Side-chain requirements for a nanobody against a nickel-type superoxide dismutase maturation protease

The site on this target, the nickel-type superoxide dismutase maturation protease from a Candidatus Saccharibacteria bacterium, poses a problem of mixed chemistry. Its loops and strands place tryptophan, proline and isoleucine among acidic and basic residues, so a binder has to cover nonpolar surface without burying unpartnered charges. All structures and binding outcomes here are computational predictions, not measurements, and only experiments could confirm them.

Target sequence: MKKMLYIRRVVGKSMWPILDPEQVVLVMRKRRYREEDVVVILHDGKEKIKRIREEHRGRFDMRGDNPARSTDSRHFGLIEKSDIIGKVIWPRV

Starting nanobody: QVQLVESGGGLVQAGDSLRLSCAASGLDSDFYKLGWFRQAPGREREFVASIHIFNPLTYGTDSVKGRFAISRDNAKNTMYLQMNSLKPEDTAVYYCAALGPGKRSYRFRYWGQGTQVTVSS

Predicted structure:
Amino acid sequence: MKKMLYIRRVVGKSMWPILDPEQVVLVMRKRRYREEDVVVILHDGKEKIKRIREEHRGRFDMRGDNPARSTDSRHFGLIEKSDIIGKVIWPRV
Amino acid sequence: QVQLVESGGGLVQAGDSLRLSCAASGLDSDFYKLGWFRQAPGREREFVASIHIFNPLTYGTDSVKGRFAISRDNAKNTMYLQMNSLKPEDTAVYYCAALGPGKRSYRFRYWGQGTQVTVSS
């Protein structure tokens, strides 16, 4: 049985000022993810939090809201849906 | 139209406390955060602390950790910065700022005129 709801703590400033470092978020696994969703992804063995800029046939262009402090799809390319842990559902972003 | 007005600045001695206020008006329902920034002479404006408008979440920069506390009175649309154990390096103009509106706004875009805080040794 796969877990649907997660508590996570924000690390770093890639989503600042929308999300603060050390801020707690609730994350929910979804069947589908849409543009502008803030999501937690698994990349290089690490969980990262990013915003979906756009989707192309099941792959996602990920961006931090703070471009100067974000390593994202500008650097590592598109992310598969299977690498998305879930969508941030609280706080609303 | 959004207006942010700071008050409470002044000249104090090192070790003293001071409380800044930010009266905010014209905030639409899509504003996310209010924050304090400061700018010392010859330096770039730097973030100090922020508070969510609808959630009890606060965040403060490391240099003021444990000394400054941010709070908000929703009934008065007023944000406060309690500054304790002030040091000369806290000397700056302090600005109130608001994050919003817009889903893709990634910066504080509304600013007050600033209030001067001077901490002498």

Residues are numbered sequentially along each chain, not by an antibody scheme. Every swap is in the nanobody and is made on the running best, which is initially the starting design. That design reaches the target through its three variable loops (CDR1, CDR2 and CDR3) and through framework residues Phe37 and Phe47, which rest against target Trp16.

The first design, p.Arg107Thr in CDR3, ranks far lower than the start. Arg107 only grazes target Pro17, yet with threonine the model cannot place the nanobody reliably. So light a contact does not explain the drop, and the long, charged side chain may also support the loop.

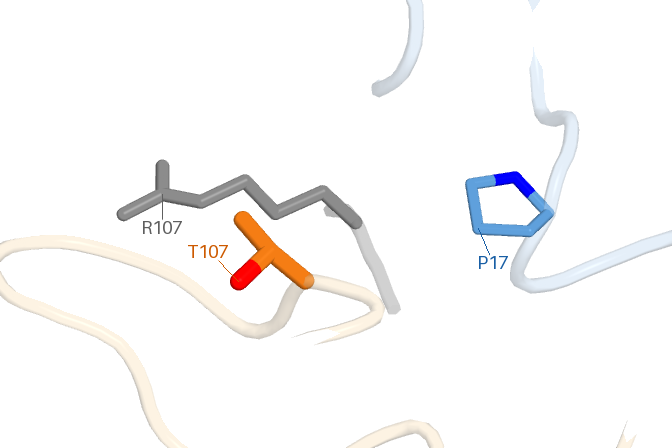
The p.Arg107Thr swap beside target Pro17, with the old side chain gray, the new one orange and target residues blue. Only one of the repeated predictions is pictured each time, with dashes for its possible hydrogen bonds; a bond that most other predictions lack is treated as absent in the text.

At the same position, p.Arg107Ser ranks lower than the start and also leaves the binding geometry uncertain. Serine and threonine are both short and neutral, which suggests that arginine's reach or charge matters. Arg107 stays.

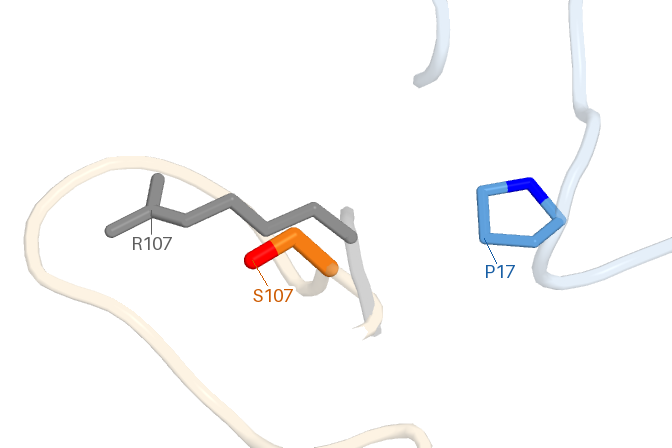
The p.Arg107Ser swap beside target Pro17.

With p.Tyr106Leu in CDR3, the design underperforms badly in silico. Tyr106 lies against target Ile18 and Asp65, whereas the leucine variant has no dependable placement. A broad ring with a polar tip plausibly suits this boundary between nonpolar and acidic surface better than a purely aliphatic group.

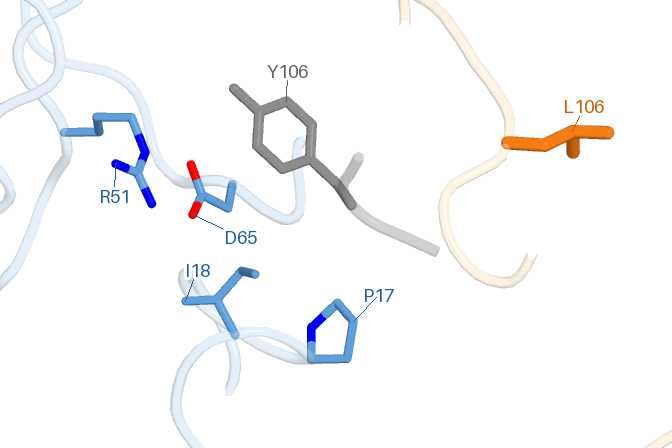
The p.Tyr106Leu swap with target Pro17, Ile18, Arg51 and Asp65.

The CDR3 swap p.Phe108Met makes the nanobody far less likely to bind, by the model. Phe108 rests on target Pro17, and methionine yields no trustworthy complex. Aromatic faces pair well with proline rings, so nonpolar character alone is probably insufficient here.

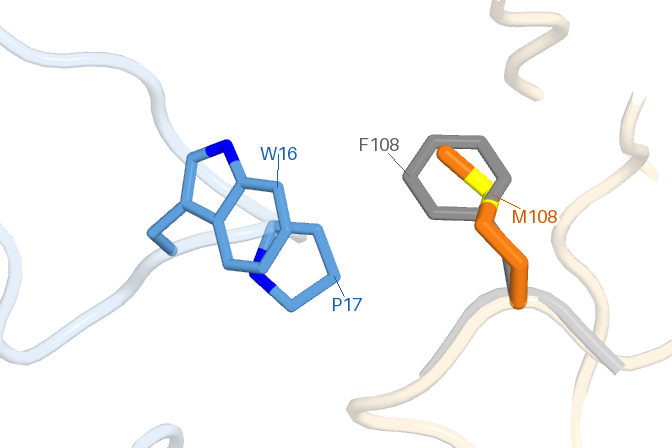
The p.Phe108Met swap with target Trp16 and Pro17.

Also in CDR3, p.Leu99Gln ranks far lower. Leu99 helps cover target Pro17, and with glutamine the model settles on no clear arrangement. The likely cost is a polar amide placed against a ring that offers it little hydrogen bonding.

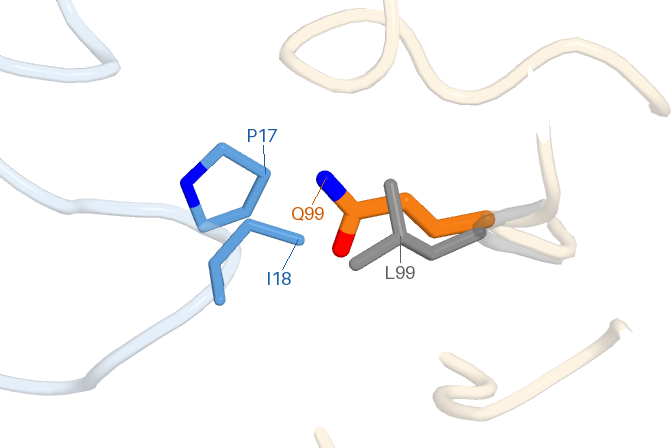
The p.Leu99Gln swap with target Pro17 and Ile18.

A design combining p.Leu57Tyr and p.Tyr59Lys in CDR2 with p.Ser105Tyr in CDR3 underperforms by a wide margin in silico. Beforehand, Leu57 meets target Gln23 and Trp90, Tyr59 covers target Asp20 and Pro21, and Ser105 has no lasting contact. The variant cannot be placed reliably. Losing the ring over Pro21 may contribute, but the swaps cannot be judged separately, and the start remains the running best.

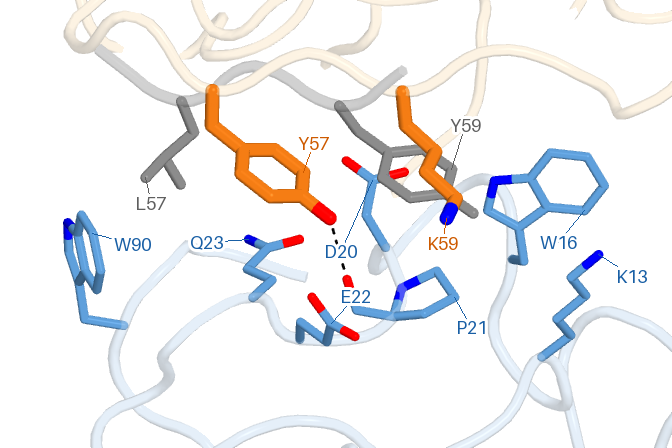
The p.Tyr59Lys and p.Leu57Tyr swaps with target Lys13, Trp16, Asp20, Pro21, Glu22, Gln23 and Trp90.

In CDR3, p.Pro101Leu ranks higher and becomes the running best. The proline has no consistent target contact, while leucine reaches Arg92 and Val93 at the target's C-terminus. Nanobody Ser29 gains a backbone hydrogen bond to Arg92, and Leu99 now also meets target Ile18. Leucine plausibly suits the valine and the aliphatic stem of the arginine, and removing proline may let the loop adjust.

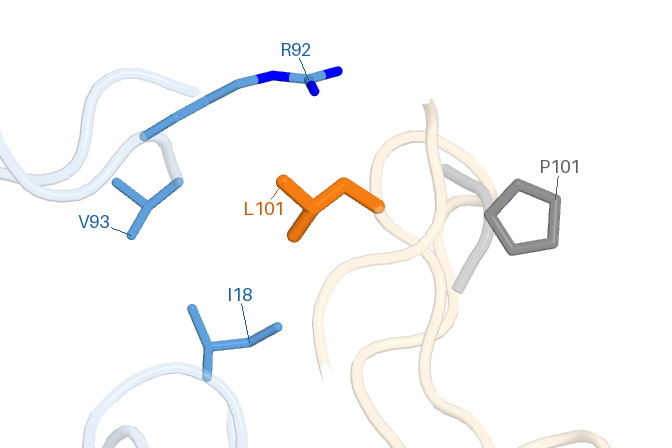
The p.Pro101Leu swap with target Ile18, Arg92 and Val93.

Adding p.Phe31Asp in CDR1 gives a design that outperforms the running best in silico, and the swap is carried forward. Phe31 has no stable partner, whereas aspartate lies against target Arg92 and forms a salt bridge with it. Nanobody Phe54 gains contact with target Pro91, and nanobody Arg104 fits more closely against target Glu36. The Ser29 bond is lost, as are the hydrogen bond and packing between nanobody Tyr32 and target Ile18. The new charge pair appears to outweigh those losses.

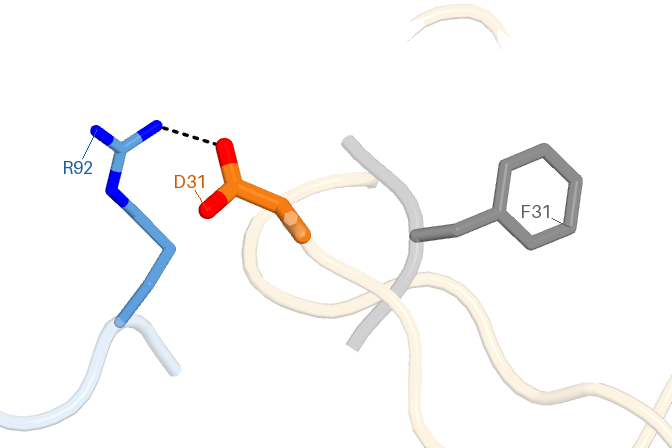
The p.Phe31Asp swap with target Arg92.

The CDR2 swap p.Leu57Phe ranks about level with the running best and is not adopted. Leucine at this stage meets only target Gln23, and the larger ring extends to Asp20 and Glu22 as well. Nanobody Phe54 meanwhile loses target Pro91, which may offset the added coverage.

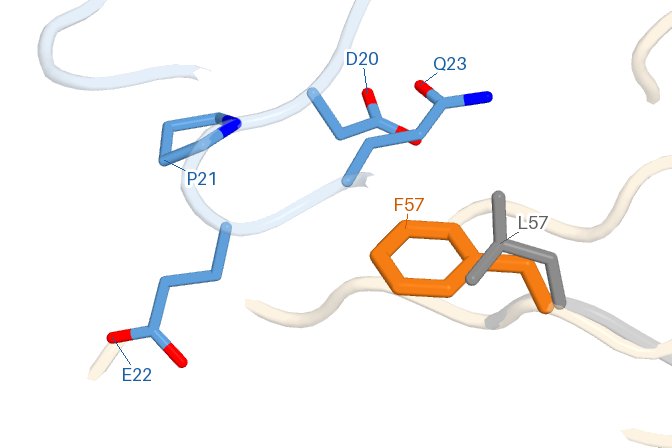
The p.Leu57Phe swap with target Asp20, Pro21, Glu22 and Gln23.

When p.Leu57Phe is combined with p.His52Ile and p.Phe54Val, all in CDR2, the design is more likely to bind, by the model, and becomes the running best. Phe57 again spans target Asp20, Glu22 and Gln23. His52 brushes Asp20 and Gln23, Ile52 brushes only Gln23, and Val54 gives up the contact of Phe54 with target Pro91. Nanobody Lys33 gains a hydrogen bond to the target Ile18 backbone, and nanobody Asn55 settles against target Trp90. Since Phe57 alone makes little difference, the gain seems to need one or both of the other swaps, perhaps because less bulk lets the loop seat differently.

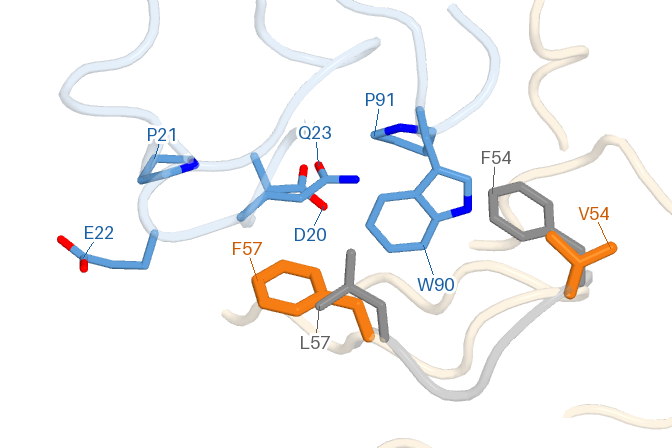
The p.Leu57Phe and p.Phe54Val swaps with target Asp20, Pro21, Glu22, Gln23, Trp90 and Pro91.

The design carrying p.Gly102Leu in CDR3 ranks lower. Glycine only skims target Arg92 and Val93, and leucine makes fuller contact with both. However, nanobody Asp31 no longer lies closely against Arg92, and Lys33 loses its bond to the target Ile18 backbone. The added side chain may disturb an already occupied corner, or the loop may need glycine's flexibility.

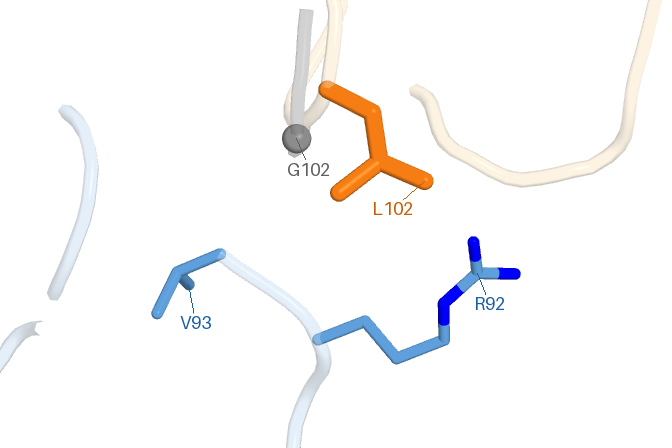
The p.Gly102Leu swap with target Arg92 and Val93.

Together, p.Lys33His in CDR1, p.Phe57Asn in CDR2 and p.Phe108Arg in CDR3 rank far lower. Lys33 normally hydrogen bonds to the backbone of target Pro17 and Ile18 and forms a salt bridge with Asp20, while Phe57 covers Asp20, Glu22 and Gln23, and Phe108 covers Pro17. No credible complex emerges after the swaps. Histidine is shorter than lysine and mostly uncharged, and both phenyl rings are gone, so no single cause can be assigned.

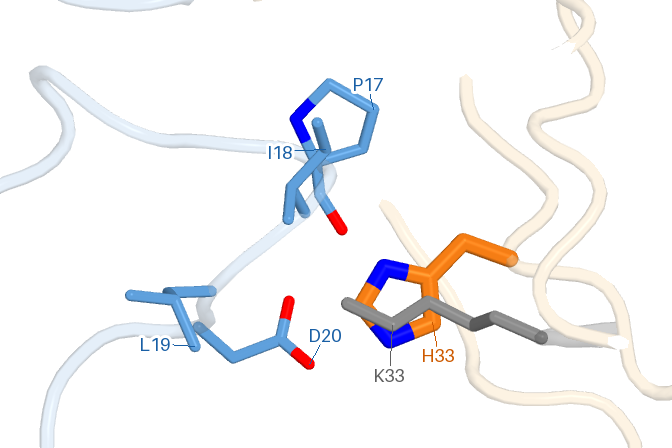
The p.Lys33His swap with target Pro17, Ile18, Leu19 and Asp20.

With p.Arg109Ser in CDR3, the rank is essentially unchanged, and the running best stands. Neither side chain holds a target contact. The bond from nanobody Lys33 to the target Ile18 backbone disappears, which suggests that this particular bond is dispensable.

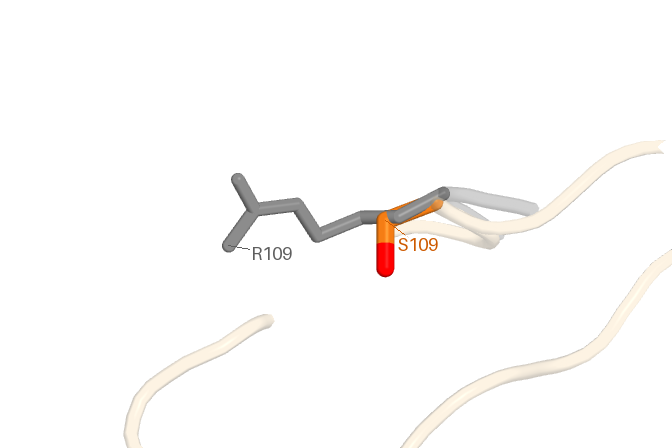
The p.Arg109Ser swap, with no target residue near enough to be drawn.

In CDR2, p.Asn55Thr performs about as well in silico as the running best and is not kept. Asparagine rests against target Trp90, while threonine only brushes it. A close fit from this small polar residue apparently adds little.

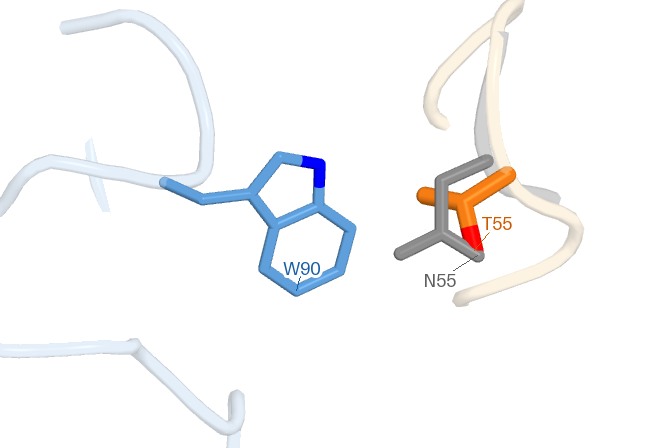
The p.Asn55Thr swap with target Trp90.

The CDR3 swap p.Gly102Asp leaves the design less likely to bind, by the model. Glycine's faint contact with target Arg92 and Val93 vanishes, and the new aspartate finds no partner. Nanobody Asp31 loses both its packing and its salt bridge with Arg92, and Lys33 loses its bond to target Ile18. Nanobody Tyr32 regains Ile18 and hydrogen bonds to target Gln23, without making up the difference. Leucine and aspartate both unsettle Asp31, so the position probably needs glycine's small size or backbone freedom.

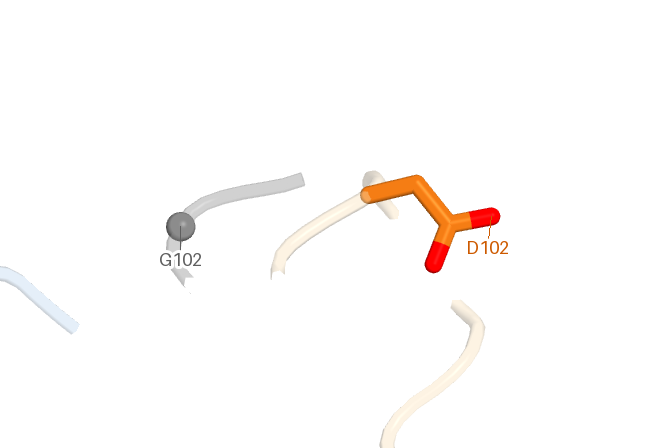
The p.Gly102Asp swap, with no target residue in drawing range.

Introducing p.Ser50Asp in CDR2 makes the design rank far lower. Ser50 sits at the edge of contact with target Asp20, and the aspartate variant has no well-defined placement. Repulsion between the neighboring carboxylates is a reasonable explanation.

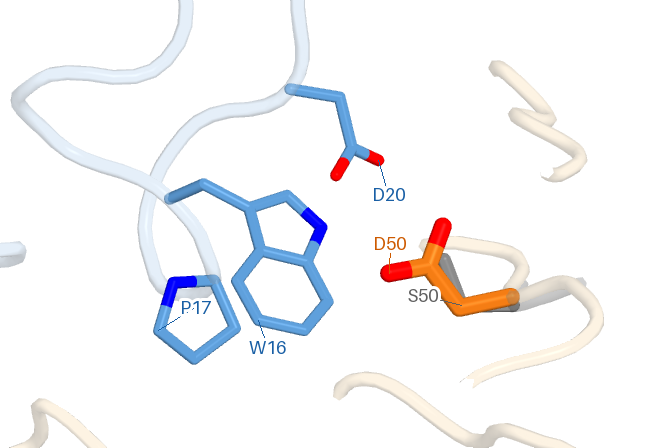
The p.Ser50Asp swap with target Trp16, Pro17 and Asp20.

For p.Ile52Thr in CDR2, the model finds binding about equally likely, and Ile52 is retained. Isoleucine's light touch on target Gln23 is absent with threonine. In this setting the position seems to accept either a polar or a nonpolar branched residue.

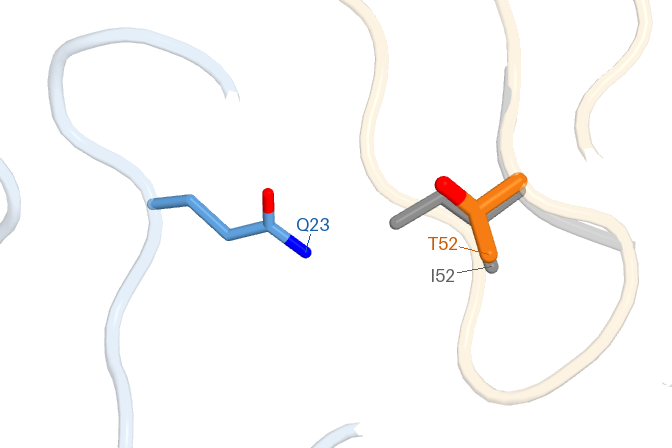
The p.Ile52Thr swap with target Gln23.

The design with p.Phe108Leu in CDR3 strongly underperforms in silico. Leucine fails to keep the phenyl ring's contact with target Pro17, and the interface rearranges. Nanobody Leu101 meets target Ile18 as Leu99 leaves it, and nanobody Lys103 lies against target Glu36 and forms a salt bridge with Asp37. Nanobody Asp31 loses its packing against target Arg92, and Lys33 its bond to Ile18. Taken with the methionine result, this points to a need for an aromatic face over Pro17.

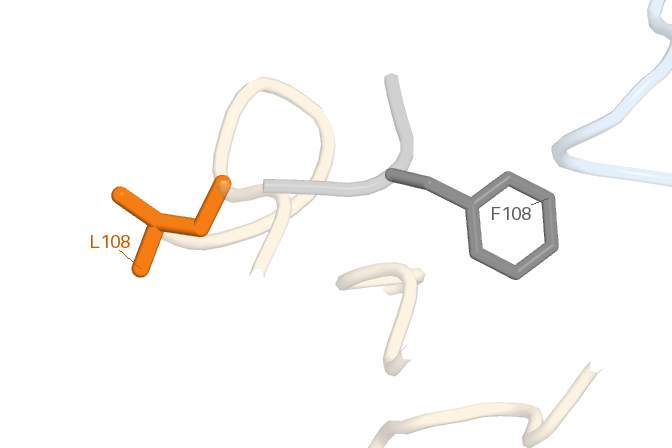
The p.Phe108Leu swap, with no target residue close enough to be shown.

In CDR2, p.Pro56Gly ranks higher and becomes the running best. Neither proline nor glycine holds a target contact, so the effect is probably indirect. Nanobody Ile52 now fits against target Gln23, Val54 reaches target Trp90, and Arg107 in CDR3 hydrogen bonds to the backbone of target Asp65. Releasing proline's backbone constraint may allow its neighbors to settle closer.

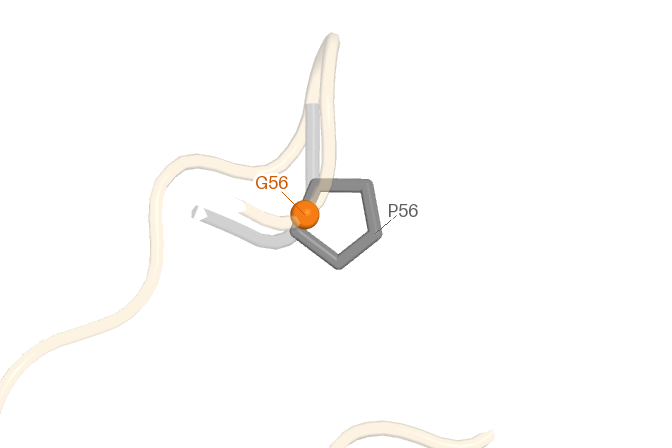
The p.Pro56Gly swap, with no target residue near enough to appear.

This design is the best overall. It carries p.Phe31Asp, p.His52Ile, p.Phe54Val, p.Pro56Gly, p.Leu57Phe and p.Pro101Leu, ranks far higher than the start, and has a confidently predicted interface.

Final nanobody: QVQLVESGGGLVQAGDSLRLSCAASGLDSDDYKLGWFRQAPGREREFVASIIIVNGFTYGTDSVKGRFAISRDNAKNTMYLQMNSLKPEDTAVYYCAALGLGKRSYRFRYWGQGTQVTVSS

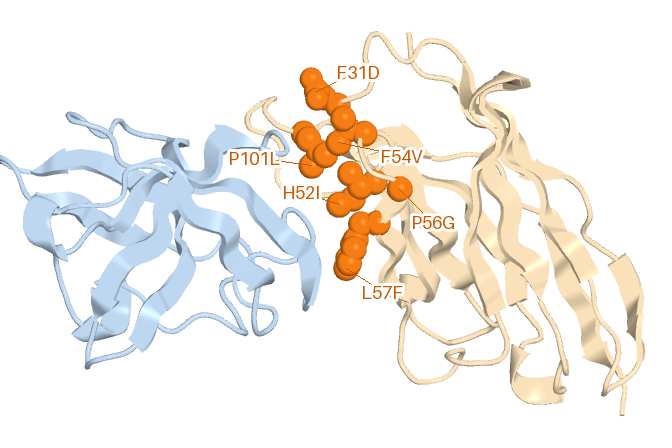
The whole final complex, with the target pale blue, the nanobody pale orange and side chains that differ from the start as orange spheres.

The predictions favor a binder that encloses target Pro17 and Ile18 with CDR3, using an aromatic ring at 108, a nonpolar side chain at 99, tyrosine at 106 and arginine at 107. In the final model, Tyr106 also meets target Arg51 and Asp65 and hydrogen bonds to Glu36. Complementary charges surround this core: nanobody Asp31 pairs with target Arg92, Lys33 with Asp20, and Arg104 with Glu35 and Glu36, although only the first pairing is tested by a swap of its own.

Alongside the core, the models place nanobody Phe47 and Tyr59 against target Trp16, with Tyr59 also covering Asp20 and Pro21 and hydrogen bonding to Lys13. They favor a CDR2 with glycine at 56 and, as a group, Ile52, Val54 and Phe57, facing target Asp20, Glu22, Gln23 and Trp90. Leucine is preferred to proline at 101, though its direct contacts are not evident in the final model. Positions 52, 55 and 109 tolerate the small polar replacements tried. The predictions argue against an acid at 50 beside target Asp20, replacing glycine at 102, short polar residues at 107, a polar amide at 99, and aliphatic substitutes for the rings at 106 and 108.